# Substitutions in an antibody against a Sushi domain-containing protein

The target is a Sushi domain-containing protein from Strongyloidea: MWCPSIYSDDCNGSMPAICATSAQAAATVTSTGMNCRLTWTCPIGTSAYYYTGMNSTATPYPGDFAQCFMPPNNNWYLPDGTTEITAVACQTAPIPFAIVVVPVPP

The starting antibody Fv, with each chain numbered sequentially: VH: EVQLQESGAELMKPGASVKISCKATGYTFTKYNMEWIKQRPGHSLEWIGEIFPDNGDAYYNEKVKGKVTFTADASSNTAYMQLSSLTSEDSAVYYCARDRPVIDYWGQGTTLTVSS VL: DIELTQSPATLSVTPGDSVSLSCRASQSIKKFLHWYQQKSHESPRLLIKYASTRMSGIPSRFSGSGSGTDFTLSINSVETEDFGVYFCQQDMKYPYTFGGGTKLDIK

Backbone model:
Amino acid sequence: MWCPSIYSDDCNGSMPAICATSAQAAATVTSTGMNCRLTWTCPIGTSAYYYTGMNSTATPYPGDFAQCFMPPNNNWYLPDGTTEITAVACQTAPIPFAIVVVPVPP
Amino acid sequence: EVQLQESGAELMKPGASVKISCKATGYTFTKYNMEWIKQRPGHSLEWIGEIFPDNGDAYYNEKVKGKVTFTADASSNTAYMQLSSLTSEDSAVYYCARDRPVIDYWGQGTTLTVSS
Amino acid sequence: DIELTQSPATLSVTPGDSVSLSCRASQSIKKFLHWYQQKSHESPRLLIKYASTRMSGIPSRFSGSGSGTDFTLSINSVETEDFGVYFCQQDMKYPYTFGGGTKLDIK
Repeated sequence: MWCPSIYSDDCNGSMPAICATSAQAAATVTSTGMNCRLTWTCPIGTSAYYYTGMNSTATPYPGDFAQCFMPPNNNWYLPDGTTEITAVACQTAPIPFAIVVVPVPP
Repeated sequence: EVQLQESGAELMKPGASVKISCKATGYTFTKYNMEWIKQRPGHSLEWIGEIFPDNGDAYYNEKVKGKVTFTADASSNTAYMQLSSLTSEDSAVYYCARDRPVIDYWGQGTTLTVSS
Repeated sequence: DIELTQSPATLSVTPGDSVSLSCRASQSIKKFLHWYQQKSHESPRLLIKYASTRMSGIPSRFSGSGSGTDFTLSINSVETEDFGVYFCQQDMKYPYTFGGGTKLDIK
């Protein structure tokens, strides 16, 4: 498999109220020639979100699959084929990141 | 603007070989698959196969195994399809088409006529 | 191979009519079904990708629906420029396959 799954079992560390694992979302990677597709079915009460890096904010997913194109990059993309993503998770909306001691406006 | 310009119409005799070209402009040639599609008069479209120009990997419909060869020249942004041992069943319009994430831009088609 | 069966083969209508074109797959292709229009002596044009996503520049009278095995292309209020042949195509599995087409003719 050219493209390891980017389904995140821990919602990219964002700690939402509900975070579905790949098993719970039936997340599956399939290969067709030079391309891979990641598909899922989010459990009731969740919807798909994507991430663009370790510290990125969860963004509602515009669709129901992701695509990985062949080498050299092995990168994953939204259905548009151009917006690069690093993780997908079925989840509730994430709780905003909090600064514990002294809040500083963003 | 994305454009795929195919080579001109060909009139060939049975048993010959032909090489159809497809020159790509308006996008990064090596980042998209190139599809080849056959259309016989009054018939549906038939997928012949695809090539990834970056490394030359190609996949062929089993129905054309041994008849078709794809190549790509990244320096000229041109994909090629060679058909060998031509028969009247090869008479058709042949399209090249760009694919990422779906087949979206098509060449104008190359008409191949094989007559005895 | 995944067979795509389109019906009807020909559909004769008057401009202003609304129509539905059917594409049925021999096994589930999820939403990996695309619709093309081909006018006489032209190359195909992509109308709808992924069963229901209309391409930029395609009039809103075109819409697609379905998933799994049964798919529909709908044209609300057909215009004279819409006459031609419509194909469905799947890219879930090799070999990629096309339906036999539906010819949309003026009545």

Every structure and outcome here is a computational prediction rather than a measurement.

## Heavy Thr54 and Gly100, light Tyr32 and Trp94

Does predicted binding strengthen with threonine in place of heavy Asp54, glycine in place of heavy Arg100, tyrosine in place of light Phe32 and tryptophan in place of light Tyr94? No, it gets far weaker, so the starting design remains the reference, the best so far.

Originally, heavy Arg100 in CDR-H3 rests on target Phe69, and light Phe32 in CDR-L1 lies against target Arg37, Thr39 and Phe65. Light Tyr94 in CDR-L3 meets target Thr32 and Gly33, while heavy Asp54 has no stable contact. The variant cannot be placed reliably on the target, leaving the cause open.

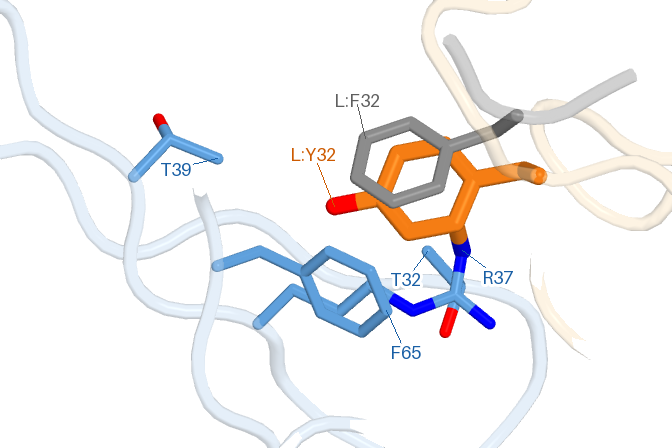
Tyrosine in place of light Phe32 near target Arg37, Thr39 and Phe65, with the old side chain gray, the new one orange and the target's residues blue. Throughout, dashed lines are the polar contacts of just the one model drawn; the text goes by what most predictions agree on, which may be fewer bonds.

## Heavy Tyr50, light Trp50, Glu91 and Asn94

Would you expect a looser hold with tyrosine in place of heavy Glu50 and, on the light chain, tryptophan in place of Tyr50, glutamate in place of Asp91 and asparagine in place of Tyr94? Yes, the predicted hold loosens.

In the reference, light Asp91 forms a salt bridge and a backbone hydrogen bond with target Arg37. Light Tyr50 in CDR-L2 leans on target Phe65 and hydrogen-bonds to Gln67. Larger side chains might upset both arrangements, but the variant's position is too uncertain to tell.

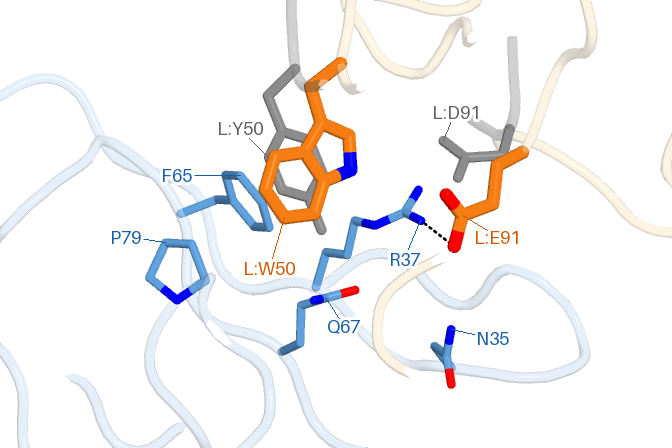
Light Trp50 and Glu91 with target Arg37, Phe65 and Gln67.

## Heavy Arg101

True or false: with arginine in place of heavy Pro101, the antibody is predicted to bind less well than the reference. True, and by a wide margin.

The proline, in CDR-H3, sits against target Phe69. No dependable binding arrangement emerges with arginine, which suggests that a long, charged side chain fits poorly beside this aromatic ring.

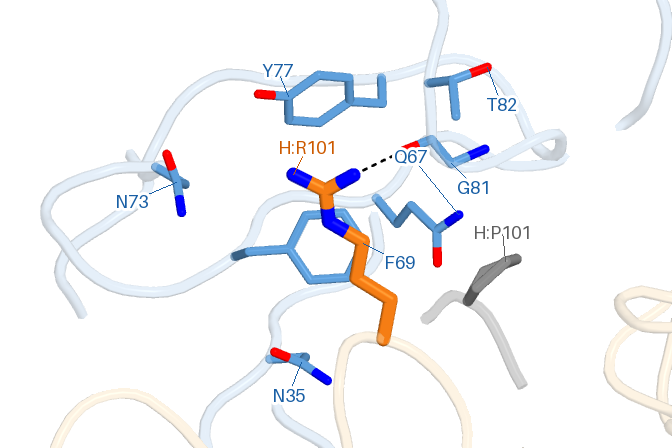
Heavy Arg101 with target Gln67, Phe69 and Tyr77.

## Heavy Tyr31, Trp58 and Ile100

Does the heavy chain bind more strongly with tyrosine in place of Lys31, tryptophan in place of Ala58 and isoleucine in place of Arg100? No, predicted binding gets weaker.

Of the original residues, only heavy Arg100 has a steady partner, target Phe69. Its removal is a plausible cause, though the two new rings could also interfere, and the modelled complex is too doubtful to decide.

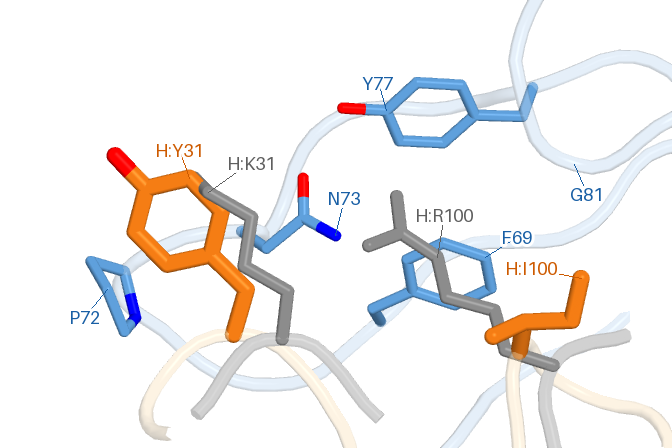
Heavy Ile100 and Tyr31 with target Phe69, Pro72 and Asn73.

## Heavy Leu52, light Ile32, Asp50 and Pro91

Would you expect the hold to loosen with leucine in place of heavy Phe52 and, on the light chain, isoleucine in place of Phe32, aspartate in place of Tyr50 and proline in place of Asp91? Yes, the predicted loss is large.

This step removes the ring of heavy Phe52 from target Met34, Met70 and Pro71, and both light-chain rings from target Phe65. Proline also cannot form a salt bridge with target Arg37. The variant finds no convincing placement, and no one substitution can be singled out.

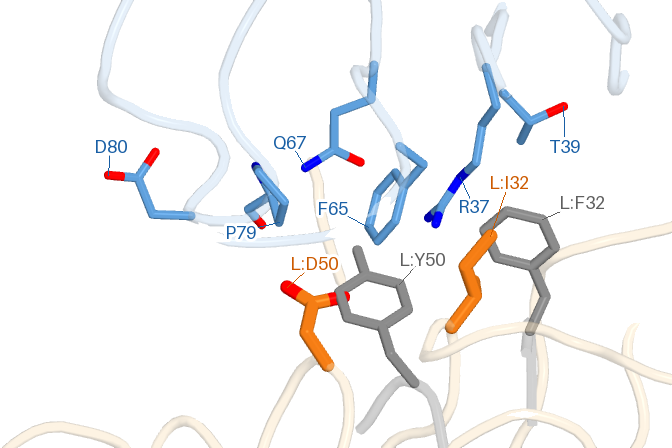
Light Asp50 and Ile32 with target Arg37, Thr39, Phe65 and Gln67.

## Heavy Asn52

True or false: asparagine in place of heavy Phe52 leaves the antibody binding less well. False; it is predicted to bind better, and becomes the reference.

Where phenylalanine in CDR-H2 offered nonpolar contact with target Met34, Met70 and Pro71, asparagine hydrogen-bonds to the backbone of Pro71. Other heavy-chain contacts appear too: Glu50 with target Met34, Asp54 with target Pro72 and Arg100 with target Asn73. The small amide probably satisfies a backbone carbonyl while letting its neighbors settle closer.

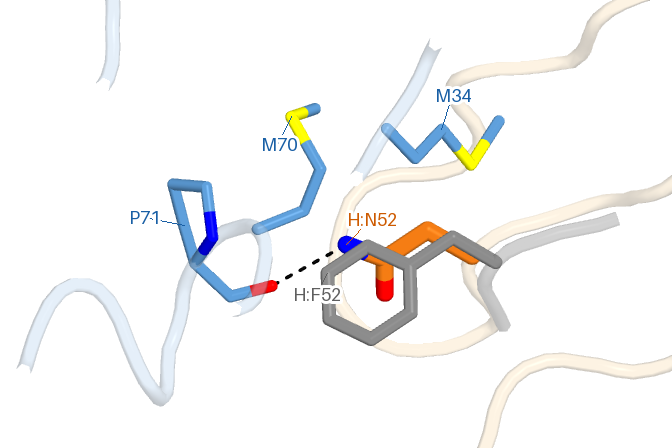
Heavy Asn52 with target Met34, Met70 and Pro71.

## Heavy Asp31, Tyr54 and Ala101

Does binding strengthen with aspartate in place of Lys31, tyrosine in place of Asp54 and alanine in place of Pro101, all on the heavy chain? Yes, predicted binding strengthens, and all three carry forward into the new reference.

In CDR-H1, heavy Asp31 makes a backbone hydrogen bond with target Asn73, which the lysine only grazed. Heavy Tyr54 covers target Pro71 as well as Pro72, and aromatic rings generally stack well on prolines. Heavy Ala101 keeps target Phe69 but gives up Gln67, while heavy Arg100 gains a hydrogen bond to target Asn73. The substitutions' separate contributions are unknown.

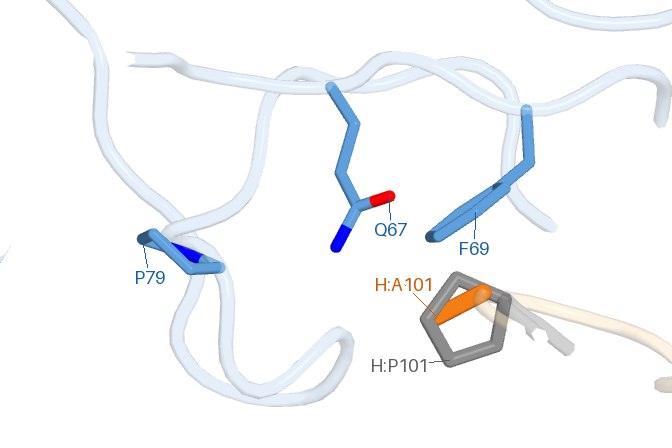
Heavy Ala101 with target Gln67, Phe69 and Pro79.

## Heavy Asp33, Met52 and Asn100, light Glu32

Would you expect a looser hold with aspartate in place of heavy Asn33, methionine in place of heavy Asn52, asparagine in place of heavy Arg100 and glutamate in place of light Phe32? Yes, it is predicted to loosen greatly.

In the reference, heavy Arg100 lies along target Phe69 and hydrogen-bonds to Asn73 and the Gly81 backbone, a span probably beyond asparagine. Methionine cannot reproduce the bond from heavy Asn52 to target Pro71, and the light Phe32 ring is gone too. Any of these may matter, as the variant's placement is unresolved.

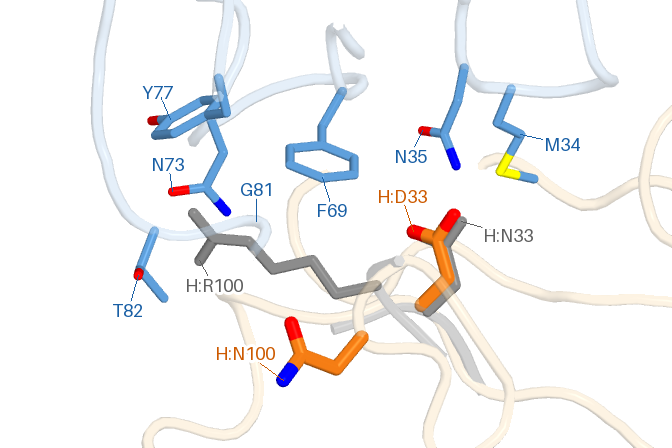
Heavy Asn100 and Asp33, laid onto the earlier design's pose, with target Met34, Phe69, Asn73 and Gly81.

## Light Gly50, Phe92 and Arg94

True or false: the light chain binds less well with glycine in place of Tyr50, phenylalanine in place of Met92 and arginine in place of Tyr94. True, predicted binding falls sharply.

Light Gly50 has no ring to lay on target Phe65. Light Arg94 still meets target Gly33 but lacks the tyrosine's hydrogen bond to the Met34 backbone, and light Phe92 stays as peripheral as the methionine. Heavy Arg100 also loses its bond to target Asn73. Several losses probably add up.

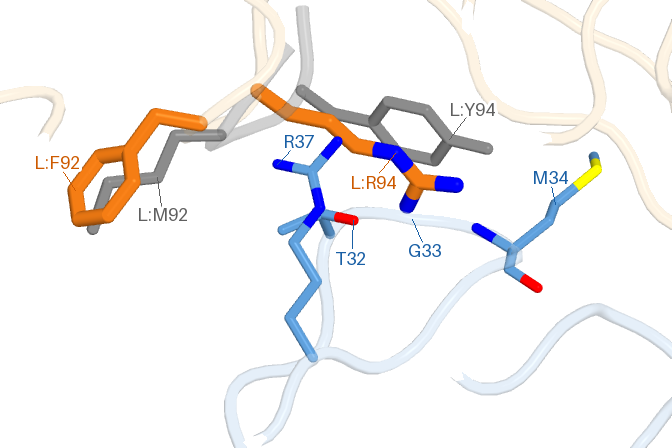
Light Arg94 and Phe92 with target Thr32, Gly33, Met34 and Arg37.

## Light Lys94

Does lysine in place of light Tyr94 strengthen binding? No, predicted binding gets weaker.

Lysine lies against target Thr32 and Gly33 without bonding to the Met34 backbone. Heavy Arg100 loses its hydrogen bond to target Asn73 and gains a backbone bond with Asn35, and new packing elsewhere does not compensate. Together with the arginine variant, this suggests that a long, positive side chain suits this uncharged stretch poorly.

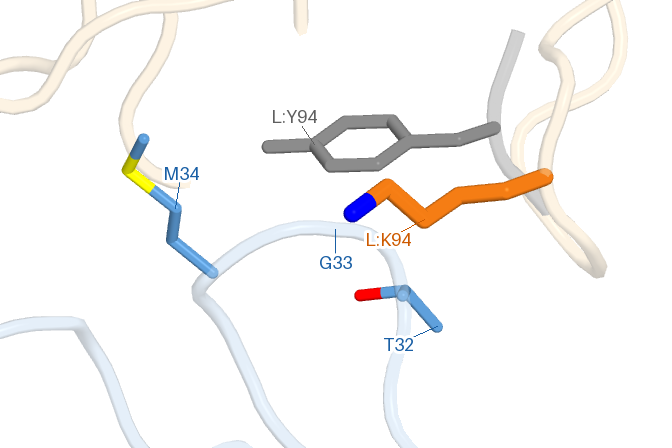
Light Lys94 with target Thr32, Gly33 and Met34.

## Heavy Gln30, Leu31 and Ser57, light Glu32

Would you expect the hold to loosen with glutamine in place of heavy Thr30, leucine in place of heavy Asp31, serine in place of heavy Asp57 and glutamate in place of light Phe32? Yes, the predicted hold is far looser.

Heavy Thr30 and Asp57 only skim the target, while heavy Asp31 bonds to target Asn73. The broadest contact at stake is that of light Phe32 with target Arg37, Thr39 and Phe65. That makes glutamate a leading suspect, although there is no trustworthy complex to confirm it.

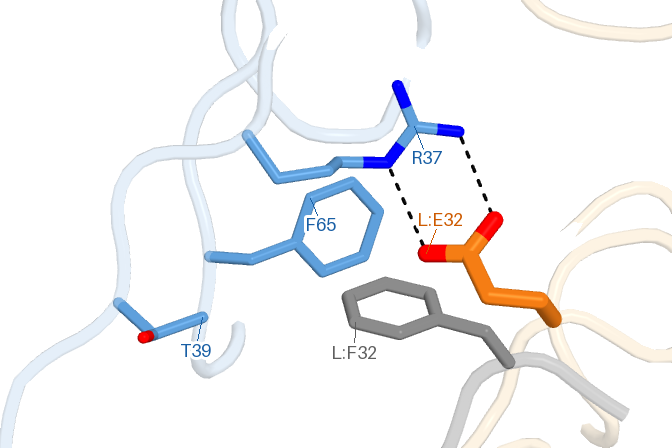
Light Glu32 with target Arg37, Thr39 and Phe65.

## Heavy Asn54 and Ile59, light Phe50 and Trp94

True or false: binding suffers with asparagine in place of heavy Tyr54, isoleucine in place of heavy Tyr59, phenylalanine in place of light Tyr50 and tryptophan in place of light Tyr94. False; it is predicted to bind about as well, and the reference stays.

Light Phe50 keeps target Phe65, and light Trp94 keeps target Gly33 without the bond to Met34. Heavy Ile59 reaches target Gly33 as well as Met34, and heavy Glu50 gains a hydrogen bond to the Met34 backbone. Meanwhile, heavy Asn54 gives up most of the contact with the target prolines, and the bonds to target Asn73 disappear. Gains and losses seem to cancel.

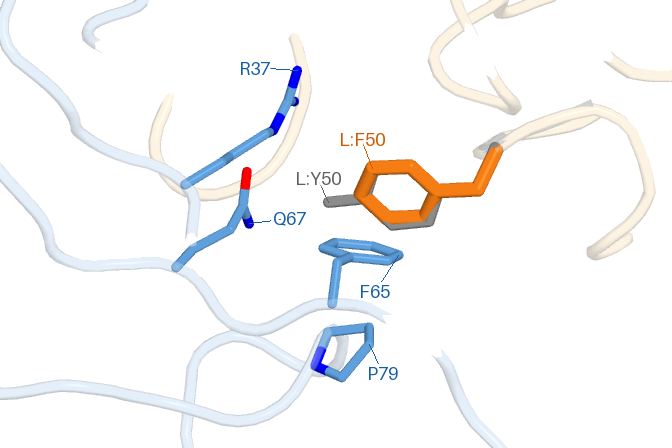
Light Phe50 with target Arg37, Phe65 and Gln67.

## Heavy Asn31, Ser33, Gln50 and Phe58

Does the heavy chain bind more strongly with asparagine in place of Asp31, serine in place of Asn33, glutamine in place of Glu50 and phenylalanine in place of Ala58? No, predicted binding stays about the same, so none is kept.

Heavy Asn31 preserves the backbone bond with target Asn73, and heavy Gln50 still meets target Met34, suggesting that neither contact needs a negative charge. Heavy Ser33 picks up target Met70 with no net benefit, and heavy Phe58 remains at the fringe.

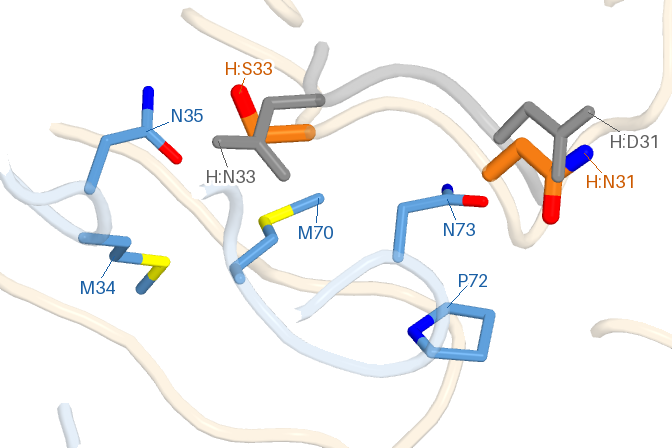
Heavy Asn31 and Ser33 with target Met34, Met70 and Asn73.

## Light Asp32

Would you expect aspartate in place of light Phe32 to loosen the hold? Yes, it loosens greatly in the prediction.

Aspartate forms a salt bridge with target Arg37, but the ring's packing against Arg37, Thr39 and Phe65 is gone. Light Asp91 loses its own salt bridge and backbone bond with that arginine, and light Lys30 loses a hydrogen bond to target Thr39. The new charge appears to take over an existing partnership while sacrificing a broad nonpolar contact.

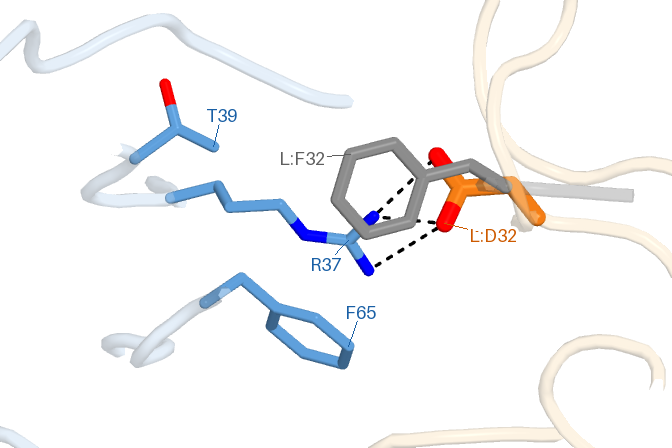
Light Asp32 with target Arg37, Thr39 and Phe65.

## Heavy Ser55, Leu58 and Val59, light Glu91

True or false: binding suffers with serine in place of heavy Asn55, leucine in place of heavy Ala58, valine in place of heavy Tyr59 and glutamate in place of light Asp91. True, the antibody is predicted to bind less well.

Light Glu91 keeps the backbone bond with target Arg37 but not the salt bridge, perhaps because its extra length misplaces the charge. Heavy Val59 only brushes target Met34, where tyrosine sat firmly. Either loss could explain the result, while heavy positions 55 and 58 have little contact before or after.

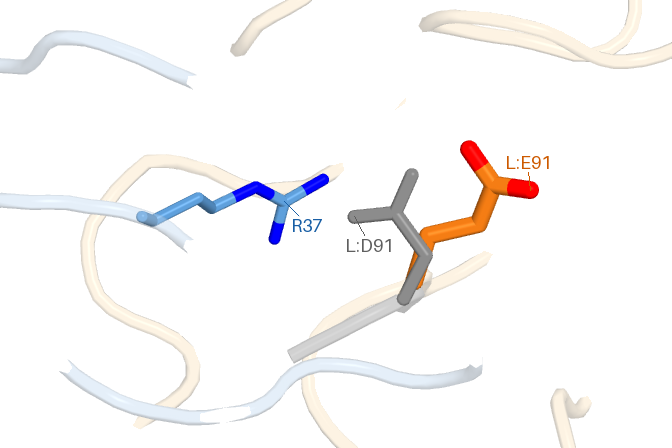
Light Glu91 with target Arg37.

## Light Val33, Asp92, Thr94 and Trp96

Does the light chain bind more strongly with valine in place of Leu33, aspartate in place of Met92, threonine in place of Tyr94 and tryptophan in place of Tyr96? Yes, predicted binding strengthens, and all four enter the reference.

Light Trp96 hydrogen-bonds to target Thr32, whose backbone the tyrosine engaged. Light Thr94 gives up the bond to the target Met34 backbone, but heavy Glu50 now makes one, and light Asp91 adds a backbone bond with target Thr32. Light Asp92 stays peripheral, light Val33 has no stable contact, and light Lys30 loses its bond to target Thr39. The smaller threonine may let this target loop settle closer, but no substitution can be credited alone.

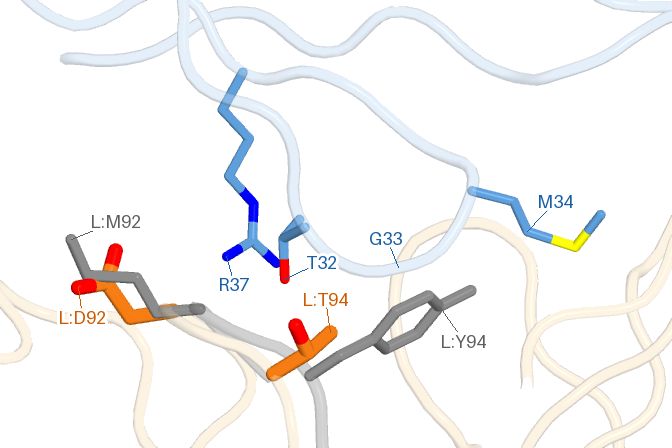
Light Thr94 and Asp92 with target Thr32, Gly33, Met34 and Arg37.

## What this target wants from a binder

That last design is the best overall, with a confidently modelled interface and far better predicted binding than the start: VH: EVQLQESGAELMKPGASVKISCKATGYTFTDYNMEWIKQRPGHSLEWIGEINPYNGDAYYNEKVKGKVTFTADASSNTAYMQLSSLTSEDSAVYYCARDRAVIDYWGQGTTLTVSS VL: DIELTQSPATLSVTPGDSVSLSCRASQSIKKFVHWYQQKSHESPRLLIKYASTRMSGIPSRFSGSGSGTDFTLSINSVETEDFGVYFCQQDDKTPWTFGGGTKLDIK

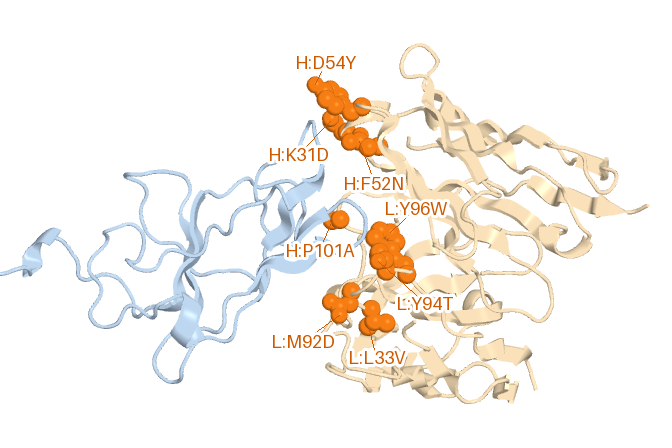
The final complex, with the target pale blue, the antibody pale orange and side chains that differ from the start as orange spheres.

On the light chain, the predictions favor phenylalanine at 32 against target Arg37, Thr39 and Phe65, with aspartate at 91 pairing with Arg37. Tyrosine, or possibly phenylalanine, at light 50 also covers target Phe65. In the best design, light Lys31 forms a salt bridge with target Asp64, and light Trp96, beside a small Thr94, bonds to target Thr32.

On the heavy chain, the clearest preference is asparagine at 52, bonding to the target Pro71 backbone. The favored design also has heavy Tyr54 on target Pro71 and Pro72, heavy Asp31 at target Asn73, and heavy Glu50 and Tyr59 around target Met34. Heavy Arg100 spans target Phe69, Asn73 and Gly81, next to a compact residue such as alanine at heavy 101.

Single substitutions argue against arginine at heavy 101, aspartate at light 32 and lysine at light 94. Replacing heavy Arg100 or light Asp91 also always comes with weaker predicted binding, though only in combinations, so that warning is less certain.